Designing a helical minibinder against a Bet v I/major latex protein domain

The site on this plant Bet v I/major latex protein domain-containing protein posed a problem of mixed chemistry. Leucines and prolines offered nonpolar surface, but acids, lysines and exposed backbone lay among them, and burying polar groups without partners costs energy. The starting binder, 76 residues long, laid two helices across this surface. No binder described here was made or tested, and all structures and binding effects were computed.

Target sequence: MHGHITQDNLVAVPAAAVWEAYSGLQLGKLVDKLLPDVIGRVEVVEGDGGVGTLVKLTFPPGSPGSGYMIEKFIKNDDVARVKETELVEGGYRDLGFDFYRIRLEIIEKDSESSIIRSSVEYEIDDKLAELASHVNTKPLEIMAETIGKHLSEKKTAQTQ

Starting binder: MRRSRRRSRSEEEEDEEDRREFRFLNKALEYLYQALLYAYVHGENGSPEFERLLDLHRKVNSELFRAIRKIMRRSQ

Modelled complex:
């Protein structure tokens, strides 16, 4: 079974600023700072934020499986404002998933607002297809809302 | 030829029970995620209420993983 889910989040921040936060190694640093209790702690295993970079996300206590995942950056496109990562170890692979990819796209809505489009693509054996309902975008939505607010508050503070 | 590939009626009933448990726990987890999102949006992370939500999320996650493991074993 192959599946794909998407969620859009509207943020009151220009697309360039959102992309700066999402690109390369910056997203992992913000997650580590702002969301350790929900998403987890992020460390760089290898790379500089370009394609081939490996990062390790250690989940909060009580998470299923090995308690971590290792993701490989397969796209970081500054022109399209698209980041993609693919799961190589841990995480959903411990739960019977043979493939798991995240796509994050920053779309300009107007000069002062953006859409953060978060997508998850996955594969799981048909016998386990019901487990696909466990796949969700909620952590990515929390990340989008939290980072969007962080950037918006930073902008407001600068104009005062 | 043996019928080893076809599960017995009792095994099918146990599998459905495990899948029903998975569905309920997964739904509970979904609502807990919604509550956590609400807390982050409203700046309430770090409160005693938020810590209780995190604890409940962890416990539901643990039981969900147990249910997933049972389903995976039957599919081998």

Each variant was compared with the parent sequence, meaning the best design up to that point. Substitutions always refer to the binder, and target residues are marked as such.

1. Arginine 23 to histidine was paired with asparagine 26 to leucine. Arg23 had formed a salt bridge with target Glu130, and Asn26 had hydrogen-bonded to target Ser133 and His134. The binder bearing both was predicted to underperform the parent sequence by far. It could not be placed reliably, perhaps because histidine is short and mostly neutral, while a leucine side chain cannot hydrogen-bond.

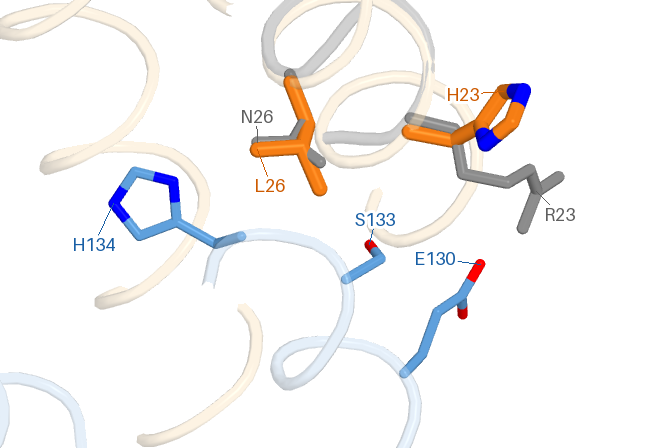
Arginine 23 to histidine and asparagine 26 to leucine, overlaid on the parent pose, with old side chains gray, new ones orange and target Glu130, Ser133 and His134 blue. In every panel, a dashed line is a polar contact in that particular model; a bond that most other predictions lack is treated as absent in the text.

2. Phenylalanine 22 to histidine accompanied valine 41 to isoleucine. Phe22 had rested against target Glu130, Leu131 and His134, while Val41 touched target Glu145 and bonded through its backbone to target Lys149. The predicted effect was strongly affinity-reducing. No dependable binding mode emerged. A more polar ring may have suited Leu131 poorly, though the extra bulk at 41 could also have mattered.

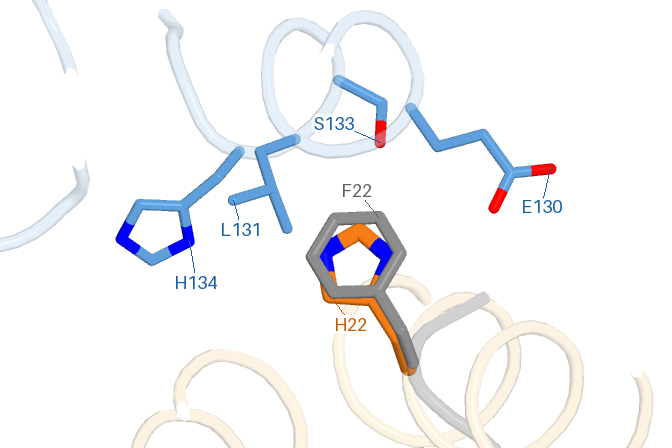
Phenylalanine 22 to histidine, near target Glu130, Leu131 and His134.

3. Tyrosine 33 to glutamine and valine 41 to threonine replaced residues lying against target Lys138 and Pro139, and target Glu145, respectively. The prediction placed this variant level with the parent sequence. Gln33 kept Lys138 and hydrogen-bonded to target Asn136, possibly offsetting lost packing. Thr41 still touched Glu145, but the backbone bond to target Lys149 disappeared.

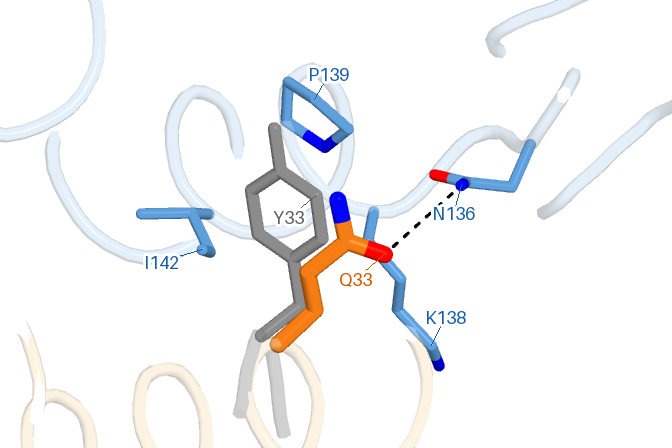
Tyrosine 33 to glutamine, near target Asn136, Lys138 and Pro139.

4. The substitutions were arginine 19 to tyrosine, leucine 36 to tyrosine and phenylalanine 65 to methionine. On the target, Arg19 had bonded to Glu130 and the Lys127 backbone, Leu36 had grazed Ile142, and Phe65 had covered Pro64, Gly65 and Leu95. This binder fell far short of the parent sequence in prediction. Tyr19 only leaned on Glu130, Tyr36 met Ile142, and Met65 traded Gly65 for target His134. Losing the flat ring at 65 or crowding at 36 might explain the drop.

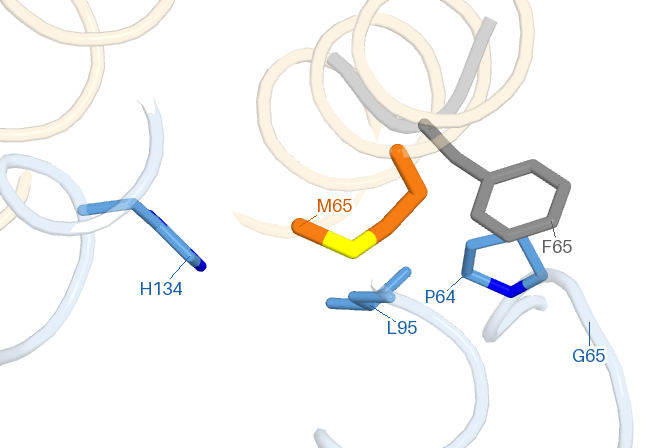
Phenylalanine 65 to methionine, near target Pro64, Gly65, Leu95 and His134.

5. Leucine 54 to glutamate came with arginine 58 to tyrosine. Leu54 had touched target Asp37, and Arg58 had bonded to the target Pro61 backbone and touched target Gly62. The pair was computed to be affinity-reducing. Tyr58 reached target Pro60 and the Asp37 backbone, but Glu54 brought a negative charge beside Asp37, a plausible source of repulsion.

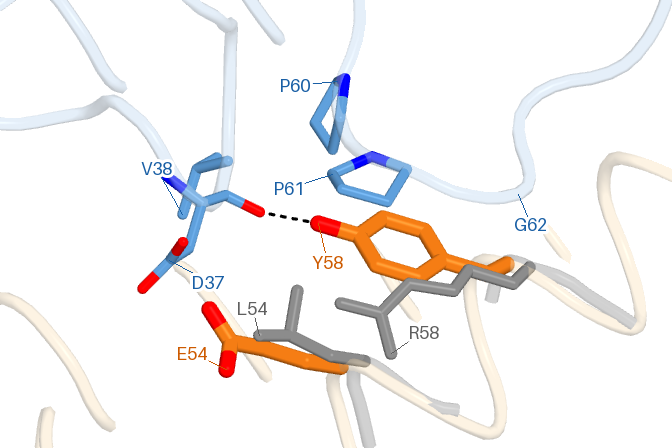
Leucine 54 to glutamate and arginine 58 to tyrosine, near target Asp37, Pro60 and Pro61.

6. Arginine 23 to glutamine, arginine 58 to asparagine and isoleucine 71 to valine shortened side chains that had reached target Glu130, the target Pro61 loop and target Leu131, respectively. Modelling put the variant far below the parent sequence. Its position on the target was uncertain, and weakening three separate contacts may have been too much.

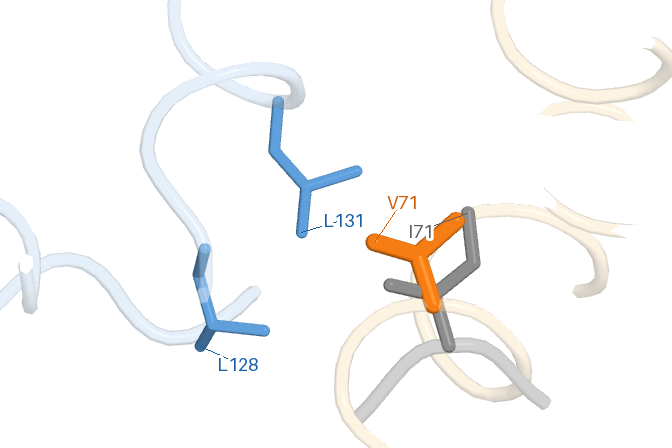
Isoleucine 71 to valine, overlaid on the parent pose near target Leu128 and Leu131.

7. Asparagine 26 to histidine joined tyrosine 33 to phenylalanine and arginine 58 to tyrosine. The old residues had engaged the target at Ser133 and His134, Lys138 and Pro139, and Pro61 and Gly62, respectively. This binder was expected to perform far worse than the parent sequence. No trustworthy complex resulted, and suspicion again fell partly on the loss of Asn26.

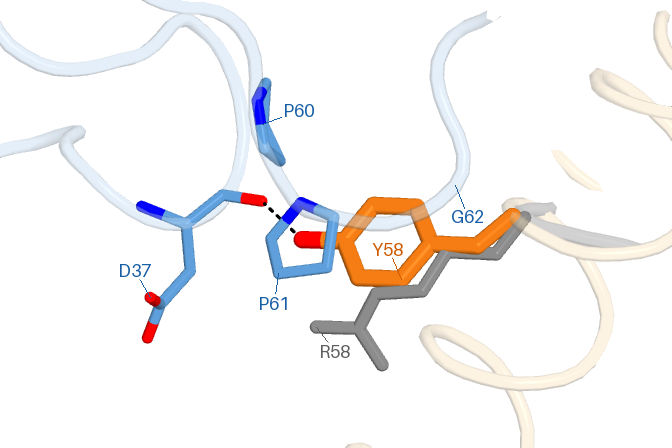
Arginine 58 to tyrosine, near target Asp37, Pro60 and Pro61.

8. Asparagine 26 to glutamine lengthened the amide bonded to target Ser133 and His134, and leucine 37 to tyrosine enlarged a residue touching target Ile142 and Glu145. The combination was predicted to reduce affinity sharply. The binder had no well-defined placement. Hydrogen bonds depend on geometry, so one extra methylene could have misplaced the amide, although Tyr37 might equally have crowded the interface.

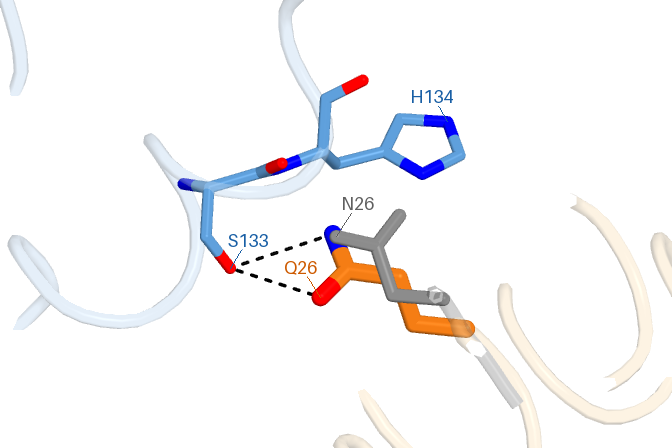
Asparagine 26 to glutamine, near target Ser133 and His134.

9. Arginine 58 to glutamine was combined with leucine 64 to methionine, at positions contacting the target Pro61 loop and target His134. The calculation ranked this variant below the parent sequence. Met64 kept His134, while Gln58 touched Pro61 without hydrogen-bonding. Binder Ser62 gained a bond to the loop, but binder Asn61 and Phe65 lost contacts there, suggesting a looser fit.

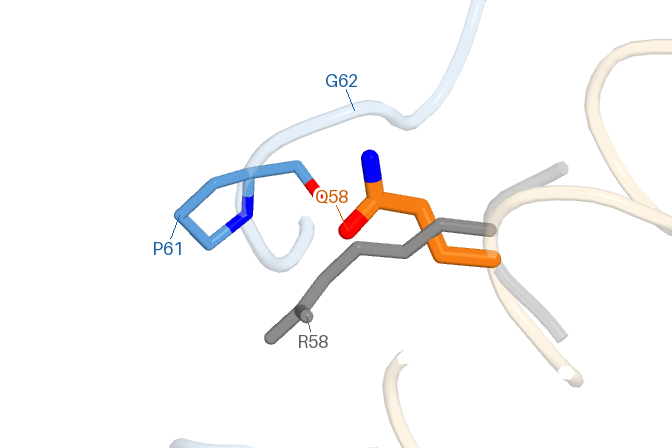
Arginine 58 to glutamine, near target Pro61 and Gly62.

10. The substitutions were leucine 36 to isoleucine, phenylalanine 50 to leucine and arginine 58 to phenylalanine. Leu36 had brushed target Ile142, Phe50 had brushed target Asp37 and Val38, and Arg58 had bonded to target Pro61. In prediction, this binder performed like the parent sequence. Ile36 remained marginal and Leu50 made no lasting contact. Phe58 lay on target Pro60, where ring-to-proline packing may have replaced the hydrogen bond.

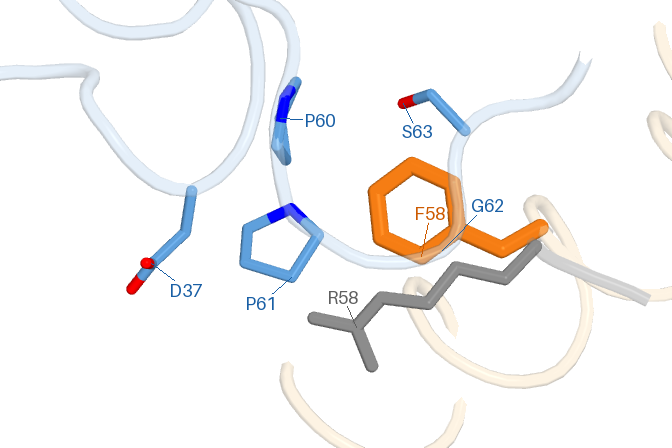
Arginine 58 to phenylalanine, near target Pro60, Pro61 and Gly62.

11. Leucine 29 to glutamine, tyrosine 33 to phenylalanine and leucine 54 to phenylalanine came together. On the target, Leu29 had grazed His134, Tyr33 had covered Lys138 and Pro139, and Leu54 had touched Asp37. The set was modelled as affinity-neutral. Gln29 stayed peripheral, Phe33 added target Val38, and Phe54 moved to target Pro60. Packing lost at target Ile142 and Glu145 perhaps cancelled these gains.

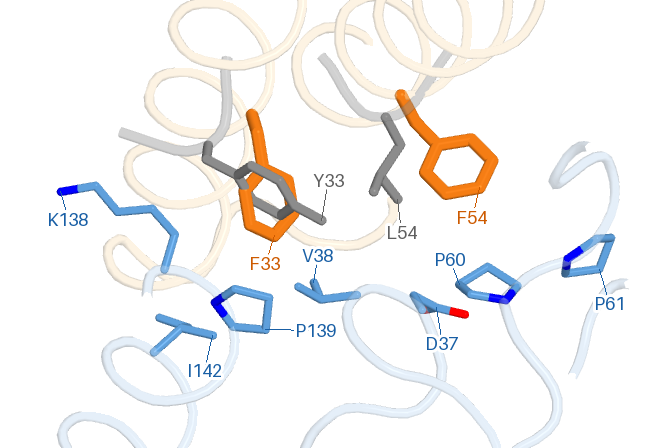
Tyrosine 33 to phenylalanine and leucine 54 to phenylalanine, near target Val38, Pro60 and Pro139.

12. Asparagine 26 to histidine was paired with isoleucine 68 to valine. Asn26 had bonded to target Ser133 and His134, and Ile68 had sat against target Leu95 and Leu131. The prediction placed the pair far below the parent sequence. No convincing pose was found. Disrupted hydrogen bonds, thinner nonpolar packing or both could have been responsible.

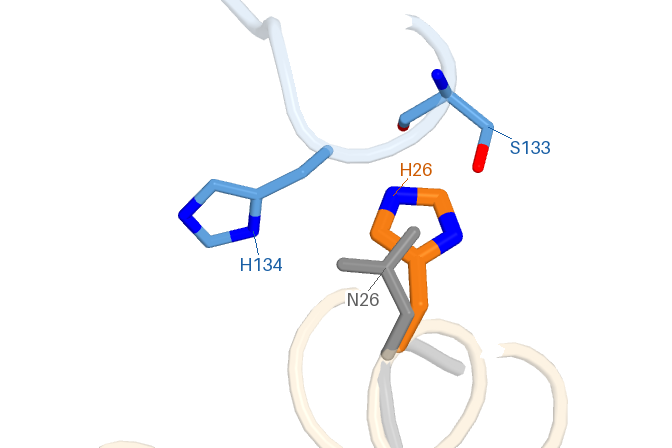
Asparagine 26 to histidine, near target Ser133 and His134.

13. Leucine 29 to phenylalanine accompanied glutamate 44 to leucine. Leu29 had only just reached target His134, and Glu44, in a loop, had no persistent target contact. The binder bearing both was predicted to outperform the parent sequence, and it became the new parent. Phe29 packed against His134, and binder Gln34 gained target Lys138. The larger ring plausibly filled spare space, although Leu44, still making no steady contact, could have helped indirectly.

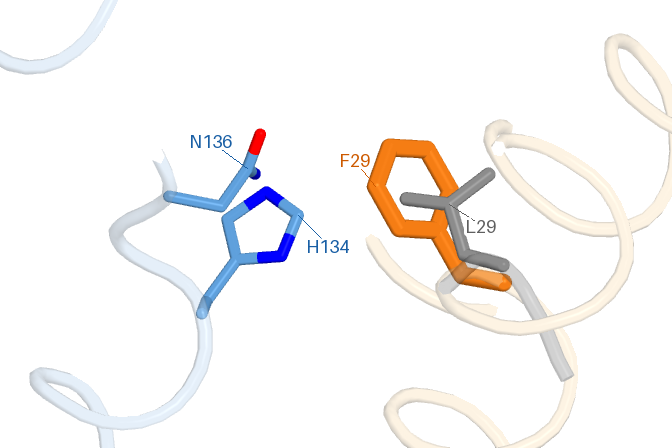
Leucine 29 to phenylalanine, near target His134 and Asn136.

14. The substitutions were tyrosine 33 to phenylalanine, phenylalanine 50 to isoleucine and serine 75 to aspartate. On the target, Tyr33 had covered Lys138 and Pro139, Phe50 had skimmed Val38, and Ser75 had skimmed Lys127 and Leu128. The computed effect was strongly affinity-reducing, with no reliable pose. Phe33 had been tolerated in variant 11, which pointed tentatively to the other two, but their light contacts did not explain so large a loss.

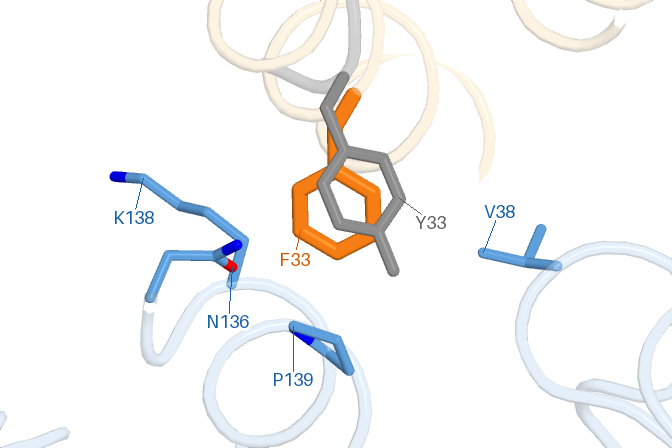
Tyrosine 33 to phenylalanine, overlaid on the parent pose near target Lys138 and Pro139.

15. Arginine 19 to tyrosine joined tyrosine 40 to phenylalanine and asparagine 61 to aspartate. On the target, Arg19 had bonded to Glu130 and Lys127, Tyr40 had bonded to the Leu34 backbone and touched Leu35 and Val38, and Asn61 had touched Pro64. Modelling placed this variant above the parent sequence, and all three substitutions were carried forward. Tyr19 rested on Glu130 and Asp61 kept Pro64. Phe40 kept Leu35 and Val38, added target Ile142 and bonded through its backbone to target Lys149. Dropping the hydroxyl may have let the ring settle better, though no substitution was isolated. Tyr19 alone was now an unlikely explanation for variant 4.

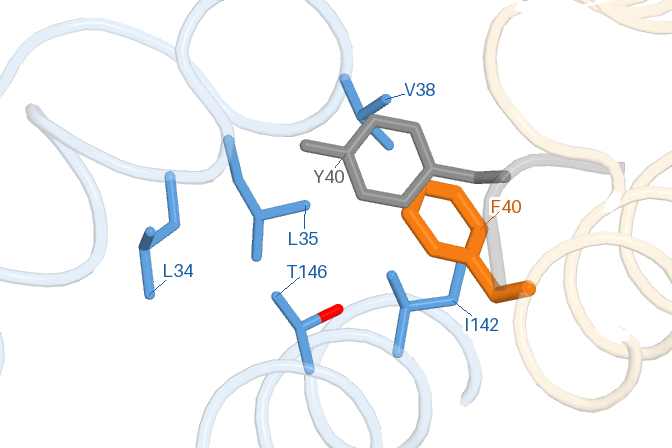
Tyrosine 40 to phenylalanine, near target Leu35, Val38 and Ile142.

16. Tyrosine 33 to glutamine came with methionine 72 to valine. Tyr33 by now spanned target Asn136, Lys138, Pro139 and Ile142, and Met72 touched target Leu95 and Gly96. This binder was expected to match the parent sequence. Gln33 bonded to Asn136 and kept Lys138, while Val72 made only glancing contacts, suggesting that full packing at 72 was dispensable.

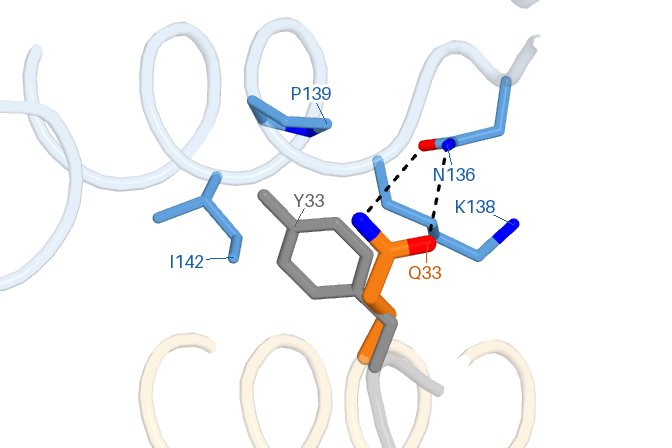
Tyrosine 33 to glutamine, near target Asn136, Lys138 and Ile142.

17. Tyrosine 33 to glutamine, at the ring covering target Lys138 and its neighbors, was paired with tyrosine 38 to aspartate, at a position without steady target contact. The pair was predicted to be affinity-neutral. Gln33 again found target Asn136, and Asp38 stayed out of contact, which probably made its charge easy to accommodate.

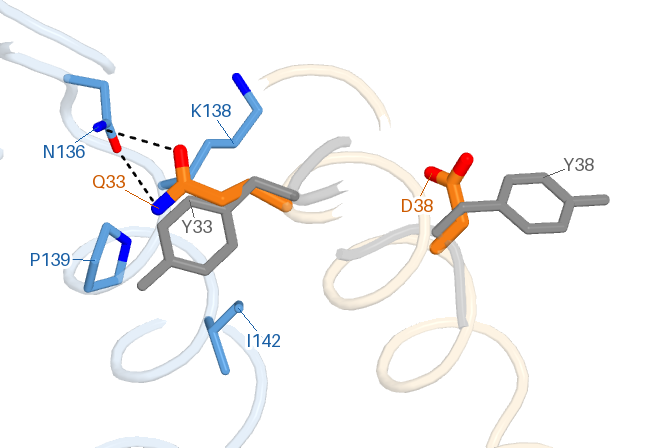
Tyrosine 33 to glutamine and tyrosine 38 to aspartate, with target Asn136 and Lys138.

18. Arginine 58 to phenylalanine accompanied serine 75 to alanine. Arg58 had bonded to the backbone of target Asp37 and Pro61, and the Ser75 backbone to target Lys127. The calculation put this variant level with the parent sequence. Phe58 lay on target Pro60, apparently a fair exchange, and Ala75 only brushed Lys127 and target Leu128.

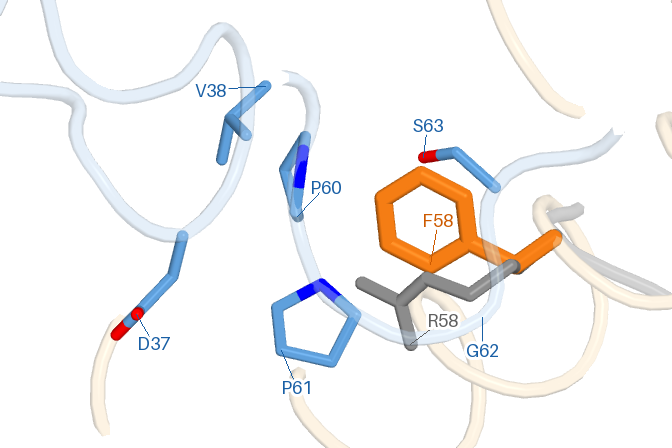
Arginine 58 to phenylalanine, near target Asp37, Pro60 and Pro61.

19. The substitutions were methionine 1 to serine, tyrosine 33 to glutamine and arginine 58 to phenylalanine. Met1 had no steady contact, Tyr33 had covered the target Lys138 region, and Arg58 had bonded to target Asp37 and Pro61. This binder was predicted to perform like the parent sequence. Ser1 remained free, Gln33 bonded to target Asn136, and Phe58 met target Pro60, so the two exchanges seemed compatible.

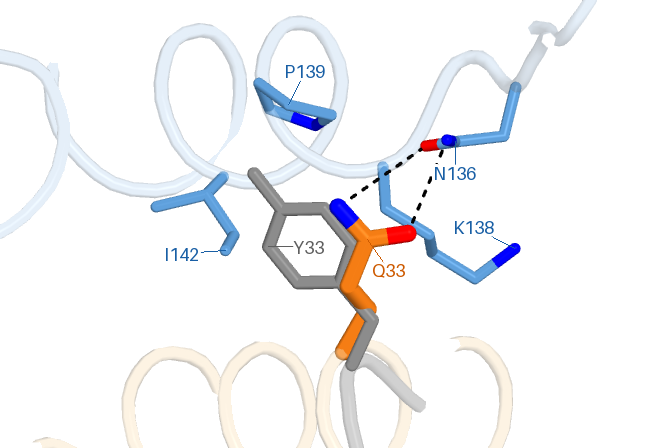
Tyrosine 33 to glutamine, near target Asn136, Lys138 and Pro139.

The best design overall was variant 15, carrying Tyr19, Phe29, Phe40, Leu44 and Asp61. It was predicted to bind far better than the starting binder, with a confidently modelled interface.

Final binder: MRRSRRRSRSEEEEDEEDYREFRFLNKAFEYLYQALLYAFVHGLNGSPEFERLLDLHRKVDSELFRAIRKIMRRSQ

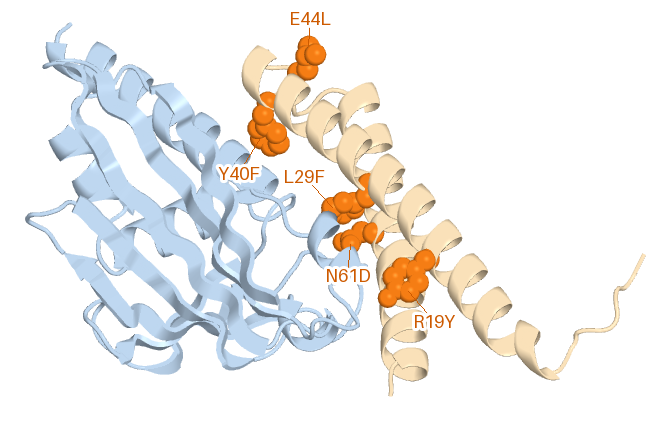
The final complex, with the target pale blue, the binder pale orange and side chains that differ from the start as orange spheres.

The predictions favored a small polar anchor surrounded by nonpolar packing. Binder Asn26 supplied the hydrogen bonds to target Ser133 and His134, and Arg23 the salt bridge to target Glu130. Every variant replacing either fared far worse, although always alongside other substitutions. Around them, the preferred binder had aromatic rings at 22 and 29 against target His134, Phe65 over target Pro64 and Leu95, isoleucines at 68 and 71 against target Leu131, and Phe40 among target Leu35, Val38 and Ile142.

Binder position 33 accepted an aromatic ring or a glutamine reaching target Asn136. Position 58 accepted arginine for backbone bonds or phenylalanine for target Pro60, whereas variants with tyrosine or an amide there ranked lower. The predictions argued against disturbing the anchor, shrinking or adding polarity to the central nonpolar side chains, and placing an acid at binder position 54 beside target Asp37.